The target was a restriction endonuclease from Pseudonocardia, possibly just one domain of it.

Target sequence: MPPDPDRPRYTATVRRDGEFWLIHIPERDIYTQARFEGEVELMGRDVLAIEDDVAPDSFDLDIVYE

Starting nanobody, numbered sequentially along the chain: QVQLVESGGGSVQAGGSLRLSCAASGYTDSINVMGWFRQAPGKEREGVAALSRNVDLTYYADSVKGRFTVSLDNAKNTVYLQMNSLKPEDTALYYCAARRRPNIVLRSTRGVDYWGQGTQVTVSA

Predicted structure:
């Protein structure tokens, strides 16, 4: 399927913080955490979905490790 | 379940200080963020300050930055709000809040899992 240019797009910047991964979404200036790297996208989508009251798969999320 | 019990509210003159406490009990291991909201008469409940239990993050509303400090005693499962340089505009019912999700920002009540009963803070001119 072709890309949809009207889908919202956000960035999740990710860094290690002790035993957790700290996730920041600068476009909303919100934060969350992951216990392990494999759940980073899930956690980033979750916090955005709650913040904006939207489905967690209704937007694009670019994961960027610092 | 989790129960949150606030204490430390009261009346103080402008420029004074108060320290609020909120003790958590029950299944507290599930809590990732603890913090404080407040509600003045005729206004919506607004976030004041919050602290993550797991990562080095705090949240403060712009109106309280530099005057209020949130802190946590993990051994007692107790979050504190030290309120200095109090103003009449700080008069409100202050609620302890807890989230299982690690979202630190308190722009709304969305995602708050547990609330305390509230403790009144009154700041007279």
């Amino acid at each position: 399927m072709p890309p949809d240019p009207d889908r919202p797009r956000y960035t999740a910047t990710v860094r290690r913080d002790g035993e957790f991964w700290l996730i920041h979404i600068p476009e909303r200036d919100i934060y969350t955490q992951a216990r392990f790297e494999g759940e980073v996208e899930l956690m980033g989508r979750d916090v955005l979905a709650i913040e904006d009251d939207v489905a967690p798969d209704s937007f694009d999320l670019d994961i960027v490790y610092e | 379940q989790v129960q949150l019990v606030e204490s430390g509210g009261g009346s103080v003159q402008a420029g004074g200080s108060l320290r609020l406490s909120c003790a958590a009990s029950g299944y507290t291991d599930s809590i990732n963020v603890m913090g404080w909201f407040r509600q003045a008469p005729g206004k919506e409940r607004e976030g004041v300050a919050a602290l993550s239990r797991n990562v080095d993050l705090t949240y403060y509303a712009d109106s309280v930055k530099g005057r209020f400090t949130v802190s946590l005693d993990n051994a007692k499962n107790t979050v504190y709000l030290q309120m200095n340089s109090l103003k009449p505009e700080d008069t409100a019912l202050y609620y302890c809040a807890a989230r299982r999700r690690p979202n630190i920002v308190l722009r709304s009540t969305r995602g708050v899992d547990y609330w305390g009963q509230g403790t009144q803070v009154t700041v007279s001119a």

Nothing was measured in the lab: every structure and effect below was a computed prediction.

The first variant carried N32L in CDR1, where Asn32 had no assignable contacts because the starting nanobody could not be placed reliably on the target. It was predicted to bind about as tightly as the parent sequence. Its placement was just as uncertain, so it was not kept.

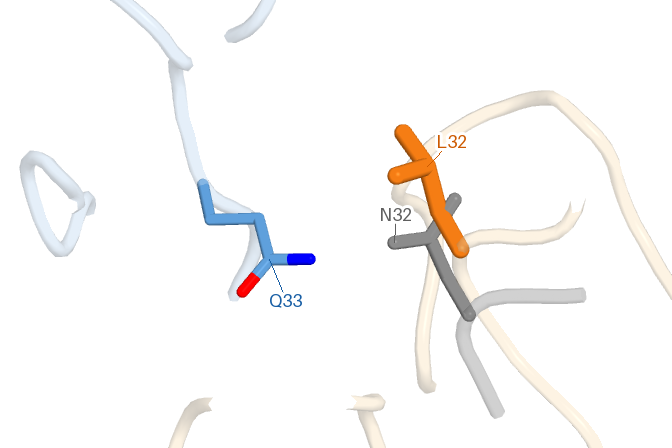
N32L near target Gln33, with the old side chain gray, the new one orange and target residues blue. Only one of the repeated predictions is pictured each time, with dashes for its possible hydrogen bonds; the text goes by what most predictions agree on, which may be fewer bonds.

N32Y was then paired with N54G in CDR2, again replacing residues with no dependable contacts. Predicted binding remained comparable. Adding a ring in one loop and removing a side chain in another left the binding mode unresolved, and the parent stayed.

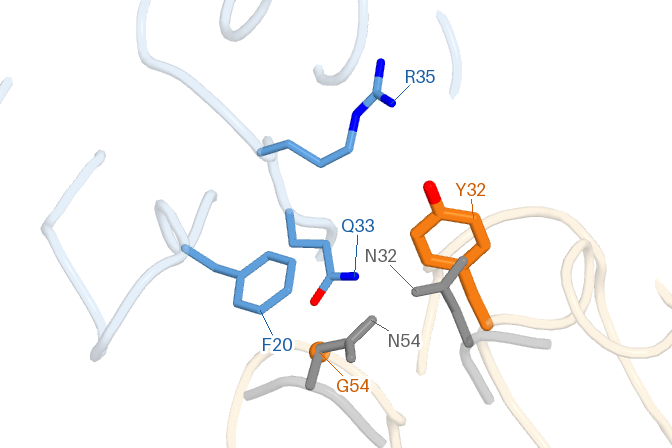
N32Y and N54G with target Phe20, Gln33 and Arg35.

N54L came with N103R and I104R in CDR3, all at positions without established partners. This binder underperformed the parent in the prediction. The target is acidic, but added positive charge did not settle the complex, and no contacts were available to explain the drop.

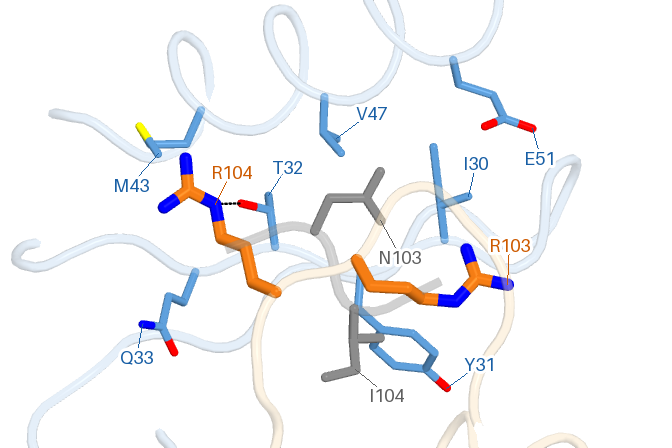
N103R and I104R with target residues including Tyr31, Val47 and Glu51.

P102T replaced a CDR3 proline whose contacts were likewise unknown. It left the predicted interaction essentially alone. Threonine allows more backbone freedom, but no clear binding mode emerged and the mutation was dropped.

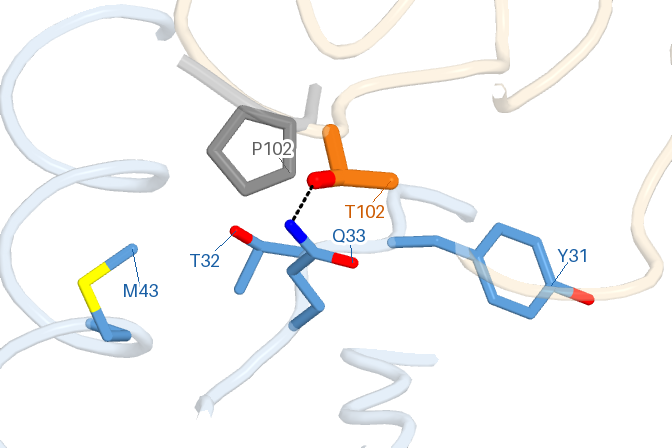
P102T with target Tyr31, Thr32, Gln33 and Met43.

N103Y changed the neighboring asparagine, also without defined contacts. This variant was predicted to bind more tightly and became the parent sequence. The complex now had a credible arrangement, with Tyr103 against Val47 and Ile50 of the target helix and hydrogen bonded to its Glu51. Tyrosine probably suited this mixed surface by offering a ring for the hydrophobic residues and a hydroxyl for the acid.

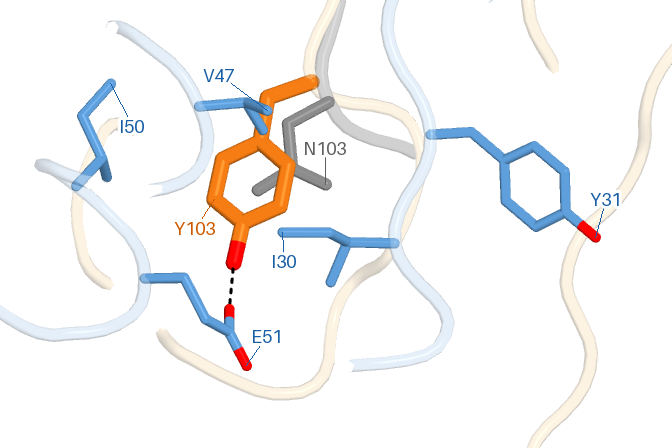
N103Y with target residues including Val47, Ile50 and Glu51.

V55L and V105M came together. In CDR2, Val55 had rested on target Asp17 and Phe20, while Val105 in CDR3 had touched target Ile30. Predicted binding improved greatly, and both were carried forward. Leu55 contacted target Asp17, Leu22 and Gln33, Met105 reached beyond Ile30 to target Ile50 and Glu51, and binder Asn54 gained a hydrogen bond to Gln33. The longer side chains probably filled space the valines could not, though their shares of the gain were not separated.

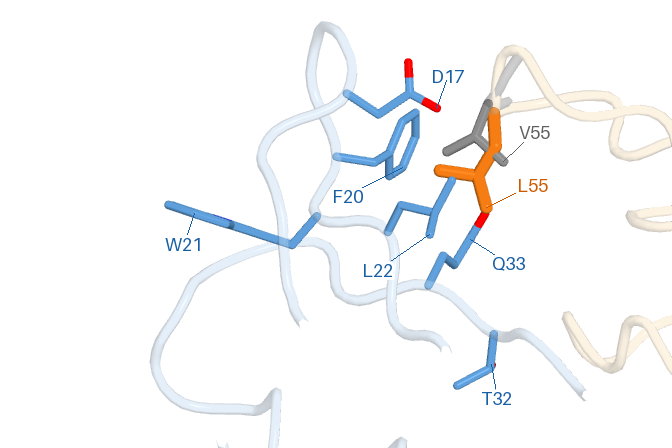
V55L with target residues including Asp17, Phe20, Leu22 and Gln33.

N32Y was next combined with I104Y. Binder Asn32 had only grazed target Gln33, while Ile104 had lain against target Tyr31 and shared a backbone hydrogen bond with it. This binder fell far behind the parent in the prediction. Tyr104 kept the backbone bond and added contact with target Thr32, and both new tyrosines engaged Gln33. However, binder Asn54 lost Gln33 and Leu55 lost target Leu22, suggesting that the rings competed with CDR2.

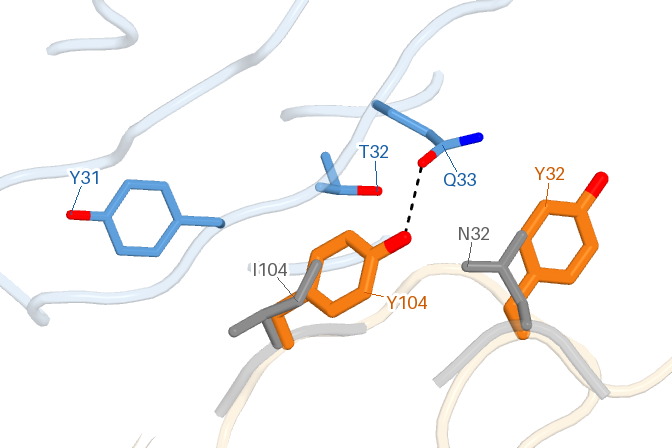
N32Y and I104Y with target Tyr31, Thr32 and Gln33.

I104M alone replaced the same isoleucine beside target Tyr31. It made little difference to the predicted interaction and was not adopted here. Methionine preserved both the packing and the backbone bond, so a flexible hydrophobic chain of similar size apparently served equally well.

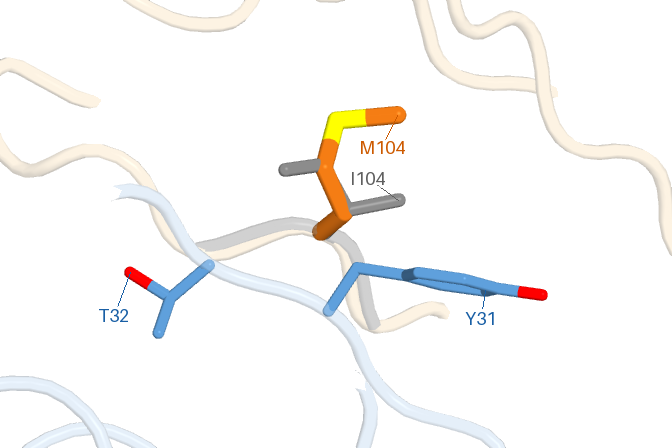
I104M with target Tyr31 and Thr32.

M105R replaced the methionine lying across target Ile30, Ile50 and Glu51. The variant was predicted to bind much less tightly. Arg105 formed a salt bridge with Glu51 and a hydrogen bond to the backbone of target Arg28, but no longer touched Ile50, and binder Tyr103 lost its packing against target Asp46. The salt bridge probably could not repay the cost of putting a charge beside two isoleucines.

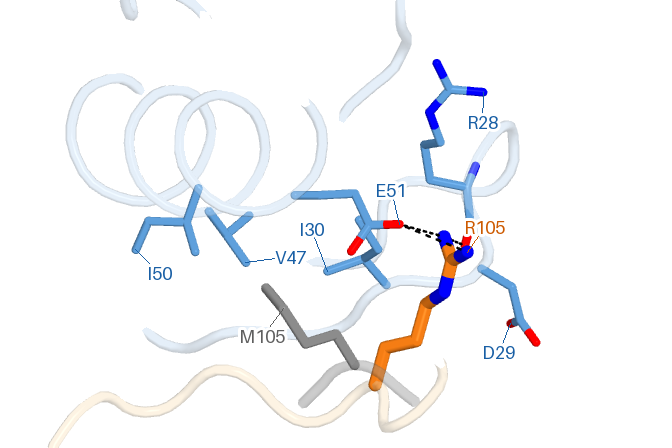
M105R with target residues including Arg28, Ile30, Ile50 and Glu51.

Y103H was tried with I104W. In this parent, Tyr103 had hydrogen bonded to target Asp46 and leaned on Val47 and Ile50, while Ile104 had paired with target Tyr31. Predicted binding deteriorated. His103 bonded to target Thr32 and Asp46 but missed Ile50, and Trp104 retained the Tyr31 contacts. Binder Asn54 and Leu55 lost target Gln33 and Leu22, respectively. The smaller ring at 103, the bulkier one at 104, or both could have been responsible.

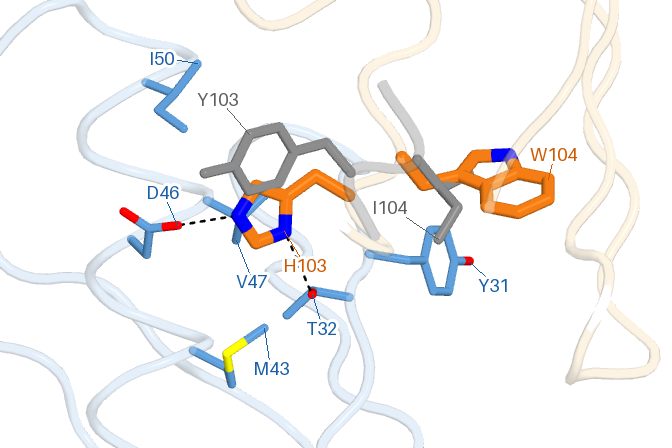
Y103H and I104W with target residues including Tyr31, Thr32, Asp46 and Ile50.

I104V removed one carbon from the isoleucine paired with target Tyr31. The resulting binder was predicted to be far weaker than the parent. Val104 hardly reached Tyr31 and the backbone bond disappeared, as did the hydrogen bonds from binder Asn54 and Asp56 to target Gln33 and Asp17. Sufficient side-chain length here seemed to help hold both loops in place.

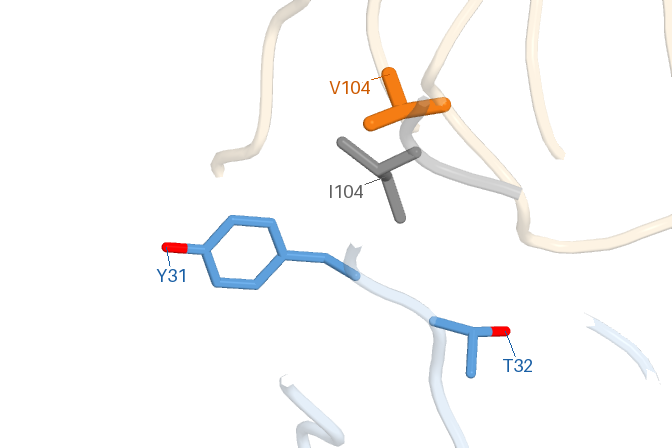
I104V with target Tyr31 and Thr32.

N54D, I104M and G111P were combined. Asn54 had touched target Phe20 and hydrogen bonded to Gln33, Ile104 had paired with target Tyr31, and Gly111 in CDR3 had no consistent partner. Together the mutations sharply weakened the predicted interaction. Asp54 and Met104 preserved the old contacts and Pro111 met target Ile50, but binder Tyr59 lost its hydrogen bond to target Asp29. Proline may have constrained the loop unfavorably, although it was never tested alone.

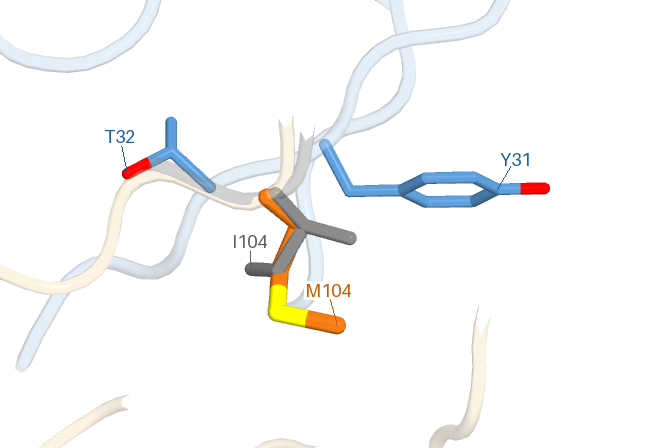
I104M with target Tyr31 and Thr32.

L55Y replaced the leucine nestled among target Asp17, Leu22 and Gln33. This variant was predicted to bind far less tightly. Tyr55 contacted target Phe20 and Gln33, giving up Asp17 and Leu22. Binder Ser52 gained a hydrogen bond to Gln33, but Asn54 and Asp56 lost theirs to the target. The ring was probably too large for the leucine's place and shifted CDR2.

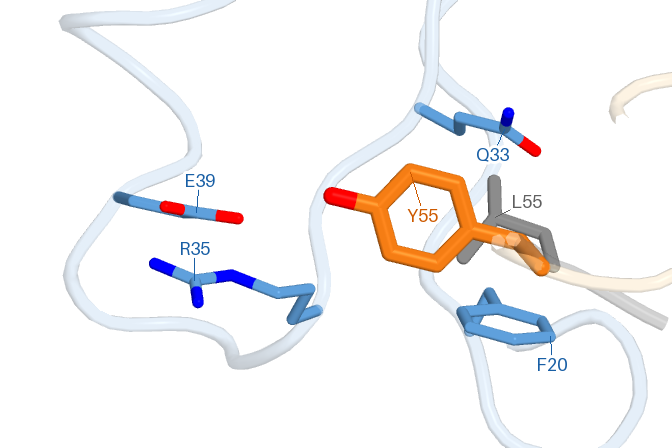
L55Y with target Phe20, Gln33, Arg35 and Glu39, the old binder overlaid on the new pose.

S108H changed a CDR3 serine that had only brushed target Glu51. Predicted binding deteriorated greatly. His108 hydrogen bonded to Glu51 and touched target Ile50, yet in CDR2, Asn54 and Asp56 lost their hydrogen bonds and Leu55 lost target Leu22. The new local contacts may have pulled the nanobody into a poorer overall orientation.

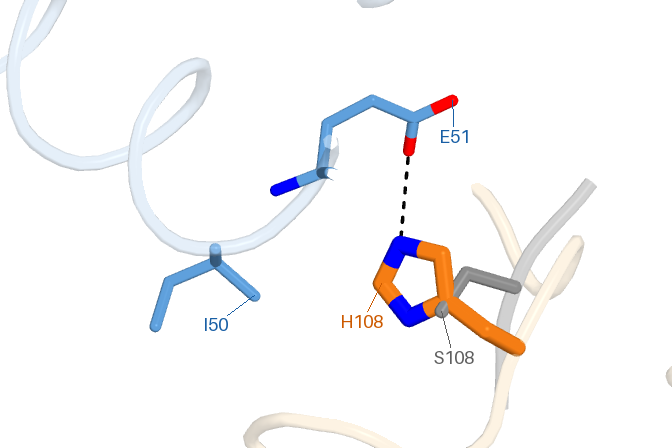
S108H with target Ile50 and Glu51.

L57W enlarged a CDR2 leucine that had rested on target Tyr31. This binder underperformed the parent in the prediction. Trp57 kept Tyr31 and reached target Leu22, but binder Leu55 lost that same partner, and binder Asp56 came close to the similarly charged target Asp17. Displaced packing and charge repulsion plausibly outweighed the added surface.

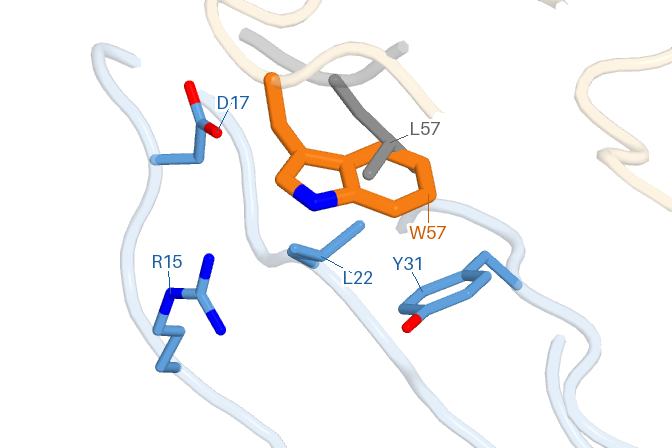
L57W with target Arg15, Asp17, Leu22 and Tyr31.

P102N came with M105F. Pro102 had made a backbone hydrogen bond to target Thr32 and touched Gln33 and Met43, while Met105 had spanned target Ile30, Ile50 and Glu51. The pair severely weakened the predicted interaction. The nanobody could no longer be placed reliably, so contacts offered no explanation. Losing proline's rigidity and forcing in a stiff ring were both possible causes.

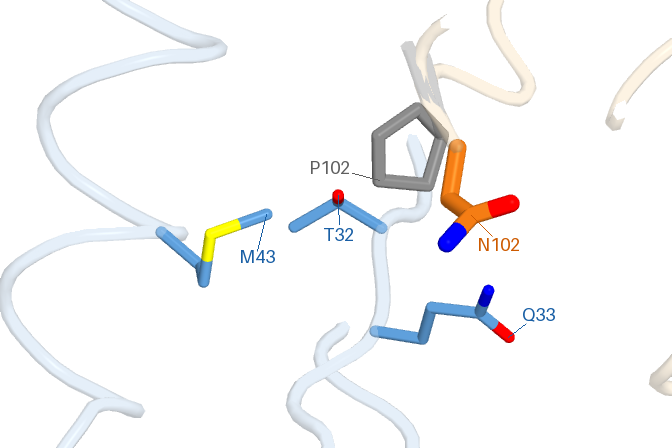
P102N with target Thr32, Gln33 and Met43.

N54D and I104M were next combined with Y59I in CDR2. Asn54 had engaged target Phe20 and Gln33, Ile104 had paired with target Tyr31, and Tyr59 had touched Tyr31 and hydrogen bonded to target Asp29. This variant was predicted to bind much more tightly and became the parent sequence. Asp54 and Met104 kept their predecessors' contacts, Ile59 touched only Tyr31, and Met105 gained target Val47. These modest changes did not fully explain the gain. The contrast with the G111P combination suggested that the third mutation mattered, but Y59I was never isolated.

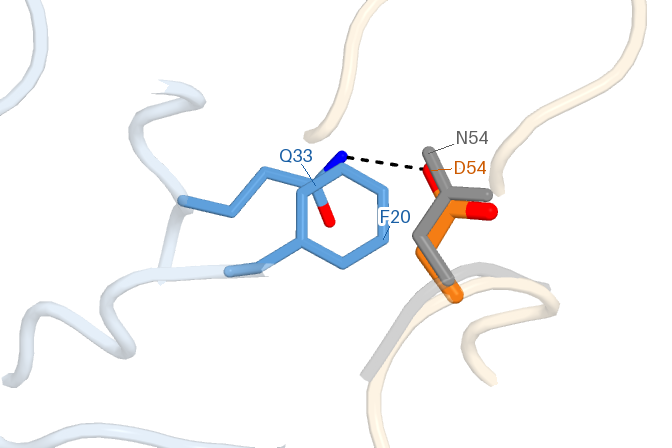
N54D with target Phe20 and Gln33.

S108Y replaced the serine that now skimmed target Ile50 and Glu51. Predicted binding remained comparable, and the parent stayed. Tyr108 settled against Glu51 without evident benefit. Bulk alone therefore seemed unlikely to explain the histidine result, although the parents differed.

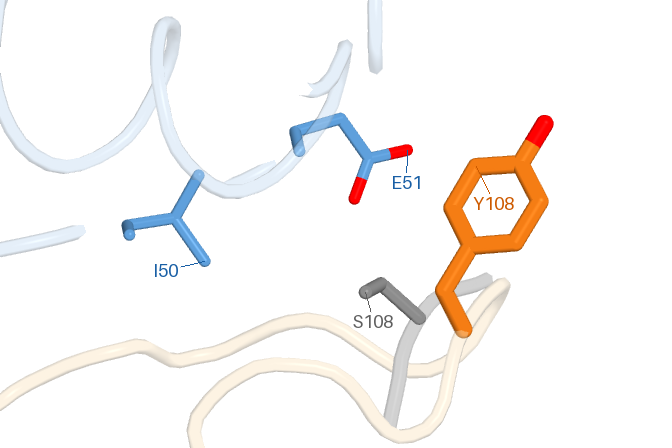
S108Y with target Ile50 and Glu51.

D54N and L55V restored two starting residues. Asp54 had touched target Phe20 and hydrogen bonded to Gln33, while Leu55 had contacted both of those plus target Asp17 and Leu22. This binder was predicted to be weaker than the parent. Asn54 lacked the hydrogen bond, and Val55 reached only Asp17 and Phe20. Since asparagine had made that bond beside leucine earlier, the shorter valine may have contributed to both losses.

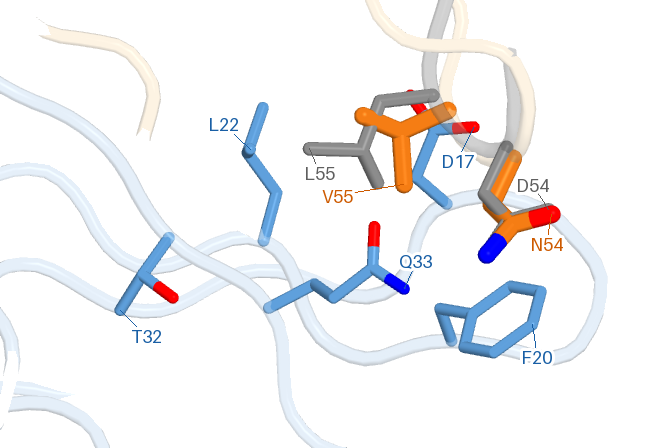
D54N and L55V with target residues including Asp17, Phe20, Leu22 and Gln33.

The best design overall carried N54D, V55L, Y59I, N103Y, I104M and V105M. It had a confidently modelled interface and far better predicted binding than the start.

Final sequence: QVQLVESGGGSVQAGGSLRLSCAASGYTDSINVMGWFRQAPGKEREGVAALSRDLDLTIYADSVKGRFTVSLDNAKNTVYLQMNSLKPEDTALYYCAARRRPYMMLRSTRGVDYWGQGTQVTVSA

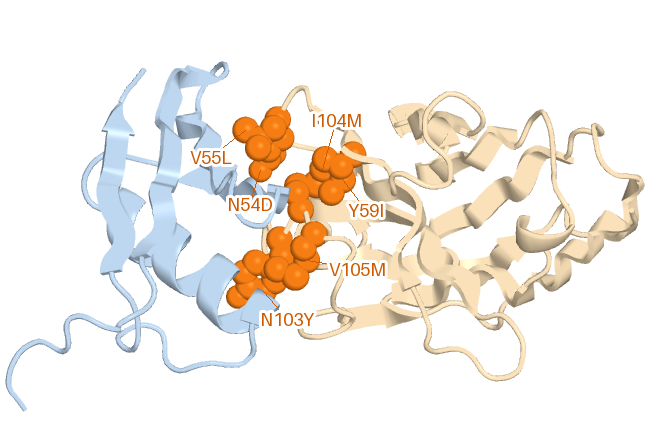
The final complex, with the target pale blue, the binder pale orange and the mutated side chains as orange spheres.

For this target, the predictions favored a CDR3 bridging a strand and a helix. Binder Pro102 and residue 104 made backbone hydrogen bonds to target Thr32 and Tyr31, with isoleucine or methionine preferred at 104. Tyrosine at 103 covered target Val47 and Ile50 while bonding to Asp46, and methionine at 105 suited the hydrophobic patch around target Ile30 and Ile50. Binder Arg107 formed a salt bridge with target Glu51 and Arg110 bonded to the backbone of Ile50 and Glu51, though neither arginine was varied.

In CDR2, the predictions favored a small hydrogen-bonding residue at 54 facing target Gln33, leucine at 55 reaching target Leu22, and the Asp56 backbone bond to target Asp17. Leu57 and Ile59 supplied aliphatic packing against target Tyr31.

They disfavored valine at 104, arginine at 105, histidine at 108 and large rings at 55 or 57. Rings at 104 and proline at 111 also fared poorly, but only in combinations. New local contacts often accompanied weaker predicted binding when CDR2 lost its hold on target Gln33, Leu22 or Asp17.